# Mutating a minibinder against the ribonuclease P protein component

Target, the ribonuclease P protein component (possibly one domain of it): MWDSPSYAPGKPLYLVEMVGSLRNKPNGFPPWARVRHQRDFDRVWREGRRARGSQLVVIAVENQMGITRLGLSVGKKVWPGAVQRNHVKRIMREGFRLSYDQLPKGVDLVLIAAKPKLRPQLASLQEELVHLSHKAHRRYREAQVAALPVNSLPTSTKTQGESC

Starting binder, 78 residues: DEEEDEEEIMERFERAMDRMFRRLDEAQDAFARARASGGGPSSEERDRFWARFKQRFEEFFEEYDDIFDELLERRRRQ

Structure prediction before any mutation:
Amino acid sequence: MWDSPSYAPGKPLYLVEMVGSLRNKPNGFPPWARVRHQRDFDRVWREGRRARGSQLVVIAVENQMGITRLGLSVGKKVWPGAVQRNHVKRIMREGFRLSYDQLPKGVDLVLIAAKPKLRPQLASLQEELVHLSHKAHRRYREAQVAALPVNSLPTSTKTQGESC
Amino acid sequence: DEEEDEEEIMERFERAMDRMFRRLDEAQDAFARARASGGGPSSEERDRFWARFKQRFEEFFEEYDDIFDELLERRRRQ
């Protein structure tokens, strides 16, 4: 179904705006906004920095693409069952799409459920996604600064007196 | 046997995840500093670490998925 009127629970503001324009763009974010290749997921795990909340863990790494991309790390055999897992994925994608302009730019974000049996709610997950994405991105940038050569590192490179 | 309730299992899960992520942070920081100093583990050693970490994380999540499935089945049978 390319035209889904049930995007957001209870508050279809974007649905009203989208009814006239969404007949050609059903579900949301384009394929180029997805982290889909294994090597890109591996890079996010290897180089990315994380922030954890009550519903999500968000991992962020800068990319060189000028866009922000979403990857979901919710396996088919991972908790909960397939129906609930697909529901969690749908809420995560919707939260990303609805908050895209508020997310850090030029990053790959991988989302992980912060707990087994997660039962997400769009509004709170969306708030958490925005908050954690910026927190993870800041941690990523701080880690890049802390990795400078020794002669450019003060003896205290932690964030103590550092807000460079 | 002694039954942990759902909340206790969640607390164990969260603490274990925090420990794994703390280890990951420490390794990432150590590798970055070693590279900046021109030393550190070989690329083969780094690749092995990341592969092992990823595998352990997947096993961790699968383990708790099984634990919660057992909990839910017990509640349905009783």

The site is rich in positive charge. Binder helix 1 runs past target R49, R50 and R52, while helix 2 meets target D42, W45, V78 and the K115–K117 loop. All structures and binding effects here are model predictions, and experiments might show otherwise.

Every mutation is in the binder. Each mutant is built on and compared with the working design, the best so far.

## L24->V + D25->N

What comes of shortening a leucine and neutralizing its neighbor?

Prediction: The calculation strongly disfavors the pair. L24 originally rests against target W45 and R50, and D25 forms a salt bridge with R50. The mutant has no reliable pose, and either mutation could be responsible.

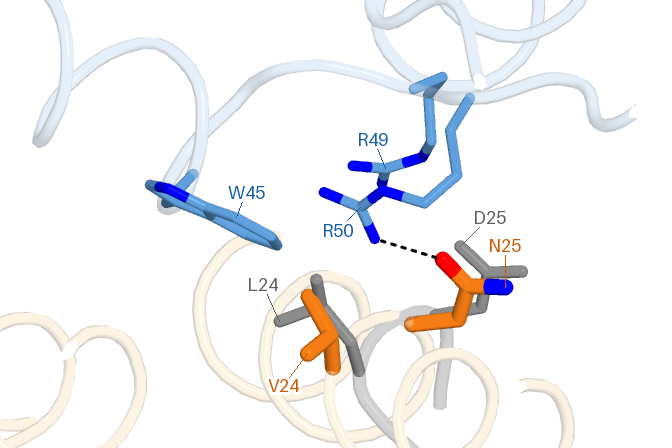
L24->V + D25->N near target W45, R49 and R50, with old side chains gray, new ones orange and target residues blue. The close-ups each come from a single predicted structure, whose polar contacts are dashed; a bond that most other predictions lack is treated as absent in the text.

## K54->R

Can arginine stand in for lysine on helix 2?

Prediction: It is disfavored. Both side chains form a salt bridge with target D42, though binder L24 loses contact with target R50. The contacts offer no clear explanation.

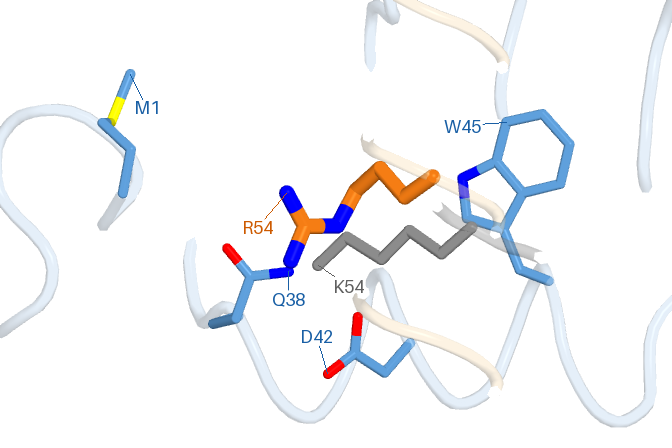
K54->R with target Q38, D42 and W45.

## F21->W + R33->K

How do a larger ring and a different positive side chain fare?

Prediction: This mutant is strongly disfavored. F21 lies against target R50 and V57, whereas R33 has no stable target contact. Tryptophan may be too bulky, but no trustworthy pose emerges and neither mutation is tested alone.

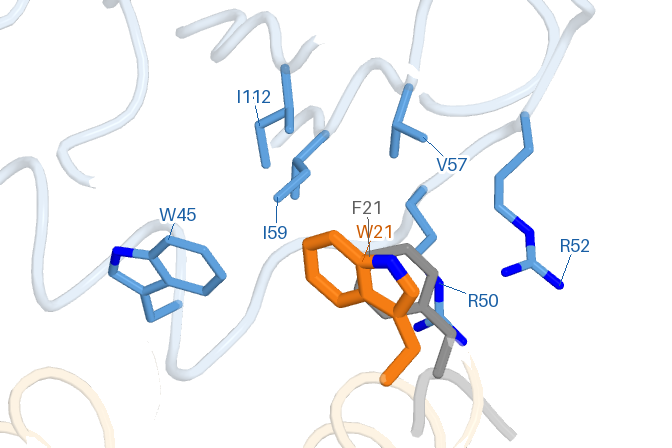
F21->W with target W45, R50, R52, V57, I59 and I112.

## F68->E

What happens with an acid near the end of helix 2?

Prediction: The calculation is essentially indifferent. F68 touches target P116 and K117, but glutamate finds no steady partner. The pose shifts: binder I9 gains target P116 and binder F13 gains K77 and V78, while some contacts with R49 and R50 disappear. These changes may cancel, and the working design stays.

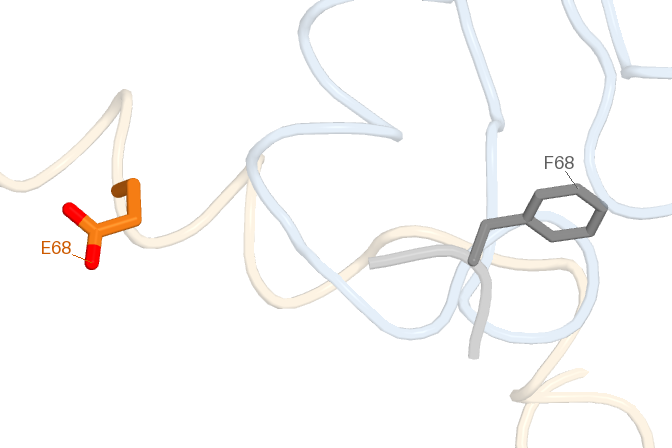
F68->E, with the old binder overlaid on the new pose.

## D25->F

Can an aromatic ring replace this aspartate?

Prediction: The mutation is strongly disfavored. Phenylalanine cannot make the salt bridge to target R50, and no dependable pose is found. Lost charge and added bulk may both matter.

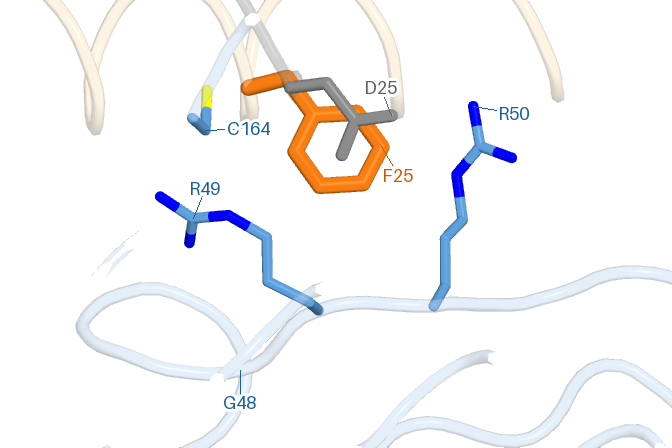
D25->F near target G48, R49 and R50.

## F13->Q

What does a polar side chain do here?

Prediction: The calculation disfavors it. F13 sits against target K115 and P116, while glutamine only grazes K77 and P116 in a different pose. The ring probably helps seat helix 1.

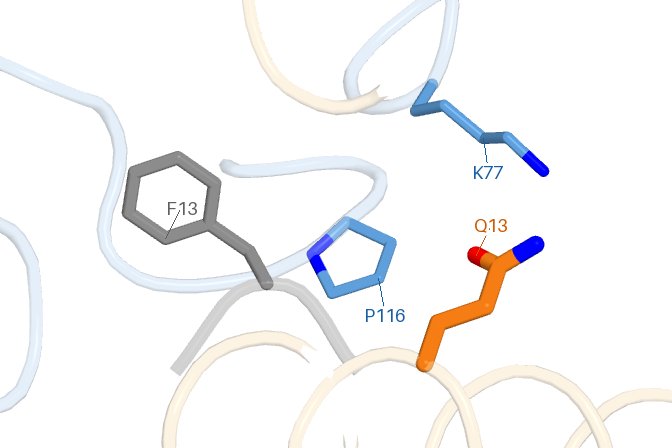
F13->Q near target K77 and P116, with the old binder overlaid on the new pose.

## E14->H

How does histidine compare with glutamate beside target R52?

Prediction: Histidine is favored, and this mutant becomes the working design. E14 hardly reaches R52. H14 lies against it and hydrogen-bonds to the backbone of target A114, so a well-placed polar ring seems to offer more than a loosely placed opposite charge.

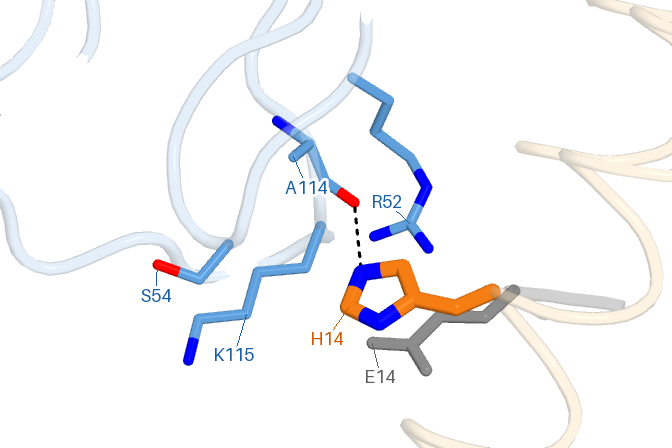
E14->H with target R52, S54, A114 and K115.

## D18->F

Does target R52 accept a ring at position 18?

Prediction: The calculation strongly disfavors this mutant. D18 forms a salt bridge with R52. Phenylalanine lacks that charge and leaves no reliable pose, suggesting that the bridge helps anchor helix 1.

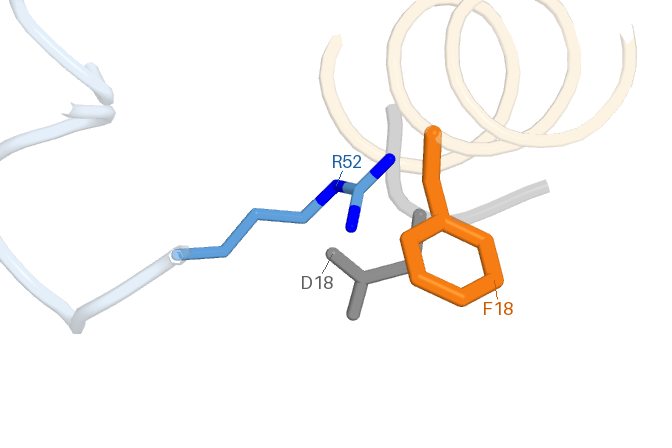
D18->F beside target R52.

## D18->G + D65->F

What follows from replacing an aspartate on each helix?

Prediction: The pair is disfavored. F65 trades a salt bridge with target K117 for contact with V78, W79, P80, P116 and K117. G18 gives up the R52 bridge, and binder H14 loses its hold on target R52 and A114. Those losses may outweigh the new packing, though the mutations are not separated.

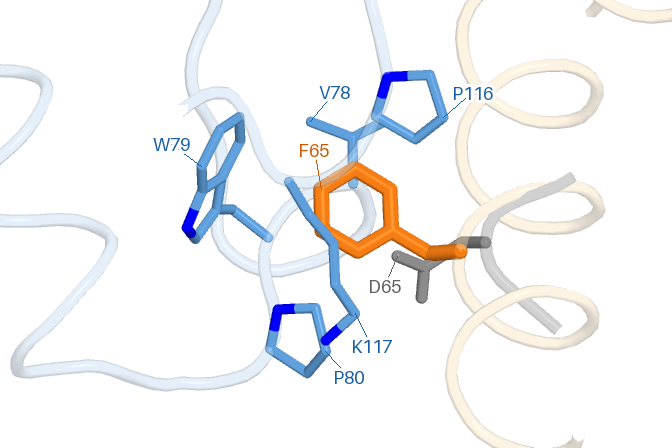
D65->F with target V78, W79, P80, P116 and K117.

## F13->D + D29->W

What if helix 1 gains an acid at one position and a ring at another?

Prediction: The result is strongly disfavored. In a changed pose, D13 pairs with target K77, replacing the ring's contacts with K115 and P116. W29 loses the salt bridge to target R49 and finds no lasting partner. One new charge pair apparently cannot offset these losses.

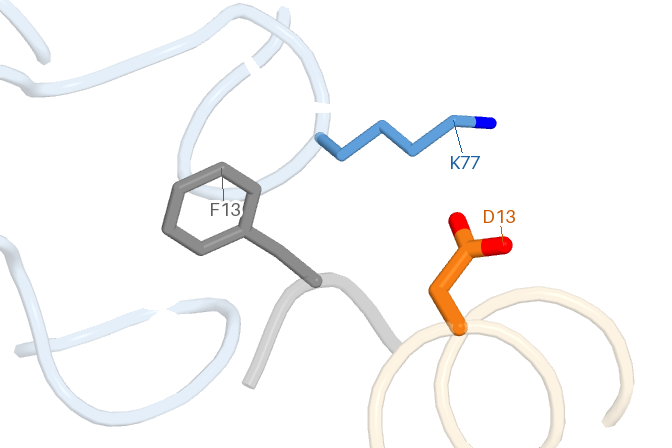
F13->D beside target K77, with the old binder overlaid on the new pose.

## K54->R with H14 present

How does arginine fare in this background?

Prediction: Here the calculation strongly disfavors it. The salt bridge to target D42 persists, and binder F21 and Q28 even gain contacts, with target R50 and R46 respectively. The contacts do not explain the penalty.

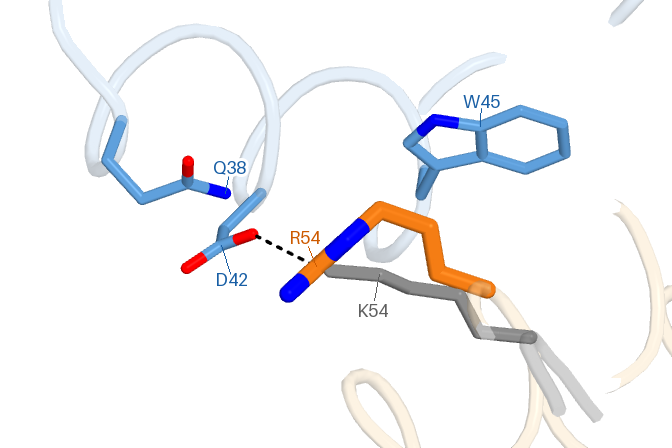
K54->R near target Q38, D42 and W45.

## W50->F + D65->S

What is the effect of two smaller side chains on helix 2?

Prediction: The pair is favored and joins H14 in the working design. W50 now touches target W45, whereas F50 meets target R46. S65 replaces the K117 salt bridge with a hydrogen bond to the backbone of target K77. Binder H14 gains a hydrogen bond to target R52, and binder M17 settles against it too. The helices may sit better, but neither mutation can claim the credit alone.

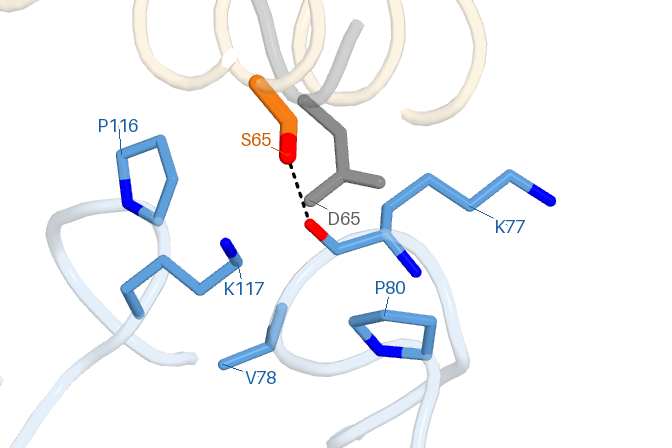
D65->S with target K77, V78, P80, P116 and K117.

## D18->Q + K54->I

Can neutral residues take over these charged positions?

Prediction: The calculation strongly disfavors the combination. I54 touches target W45, as lysine does. Q18 only brushes target R52 in place of the salt bridge, and binder H14 and M17 also lose R52. This fits a need for aspartate at 18, although I54 may share the blame.

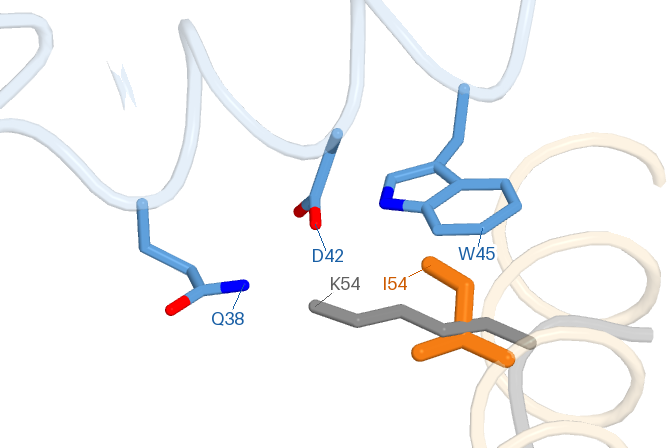
K54->I with target Q38, D42 and W45.

## A32->L + R46->E

What do a longer nonpolar side chain and a charge reversal bring?

Prediction: Favored by the calculation, both enter the working design. L32 rests on target A147, which alanine scarcely reaches. Binder R46 lies close to the like-charged target R46, and E46 turns that encounter into a salt bridge. Binder Q28 also gains a hydrogen bond to the backbone of target W45. Both mutations plausibly help, but their shares are unknown.

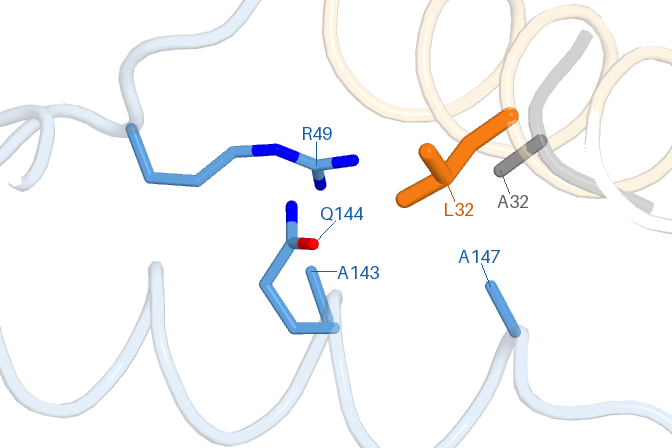
A32->L with target R49, A143, Q144 and A147.

## D25->A + S43->R

What happens when an acid is removed and an arginine added?

Prediction: This mutant is disfavored. D25 now bridges target R49 and R50, which alanine only skims. S43 has no steady target contact, while R43 puts positive charge near target R46, and binder E46 loses its bridge there. Both mutations appear to worsen the charge match.

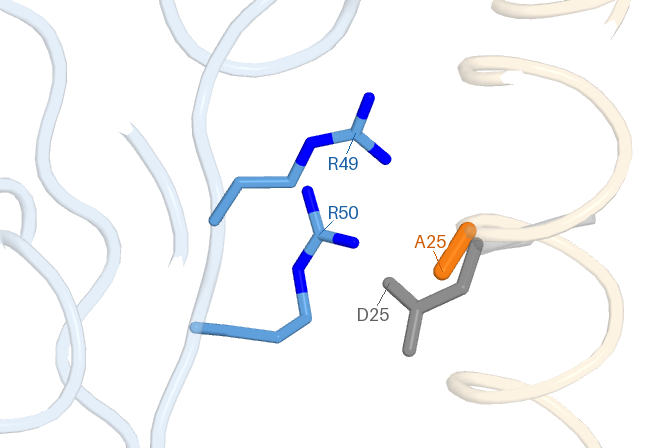
D25->A near target R49 and R50.

## D25->A

What does alanine do on its own?

Prediction: The calculation disfavors it. Both salt bridges give way to a faint contact with target R50. Binder M17 and F68 also lose target A114 and K115, respectively. Even a small replacement is costly, which points to the carboxylate itself.

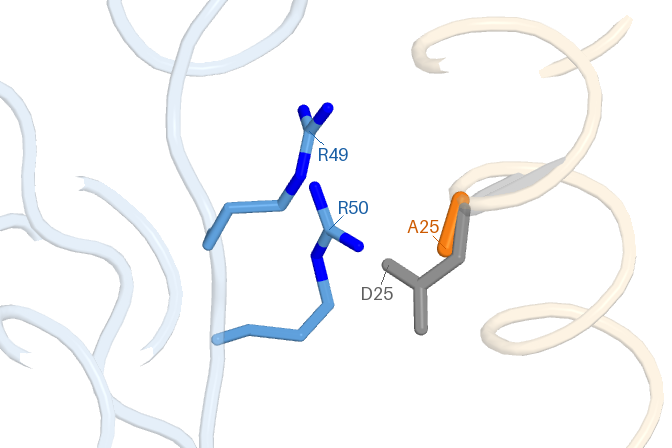
D25->A alone, with target R49 and R50.

## What the target wants

The best design carries E14->H + A32->L + R46->E + W50->F + D65->S. The calculation strongly favors it over the start and models its interface with confidence.

Final binder: DEEEDEEEIMERFHRAMDRMFRRLDEAQDAFLRARASGGGPSSEEEDRFFARFKQRFEEFFEEYSDIFDELLERRRRQ

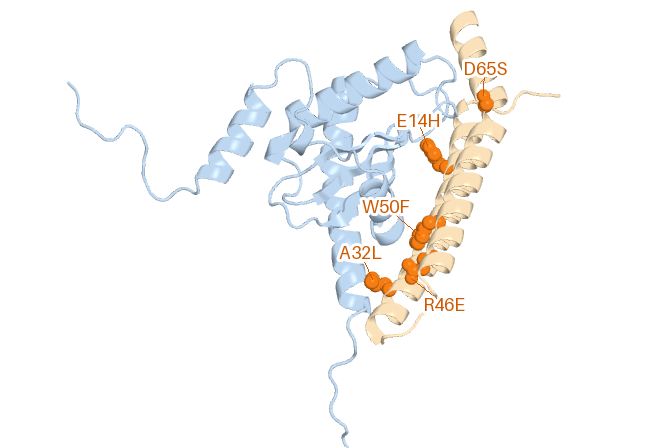
The final complex, target pale blue and binder pale orange, with side chains that differ from the start as orange spheres.

The predictions favor acids facing the target's arginines, above all binder D18 at R52 and binder D25 at R49 and R50. Binder D29 and E46 extend this pattern to target R49 and R46, though neither is tested alone. At binder position 14, histidine is preferred to glutamate, touching target R52 and the A114 backbone.

Nonpolar side chains support these pairs: binder F13 at target K115 and P116, F21 at R50 and V57, and L24 at W45 and R50. Binder L32, F50 and the small polar S65 are favored as parts of double mutants. Opposite target D42, binder position 54 does better with lysine than arginine, while position 68 tolerates glutamate with a shifted pose.

The predictions argue against removing the charge at binder position 18 or 25, making position 13 polar and, less certainly, enlarging F21 or placing positive charge near target R46.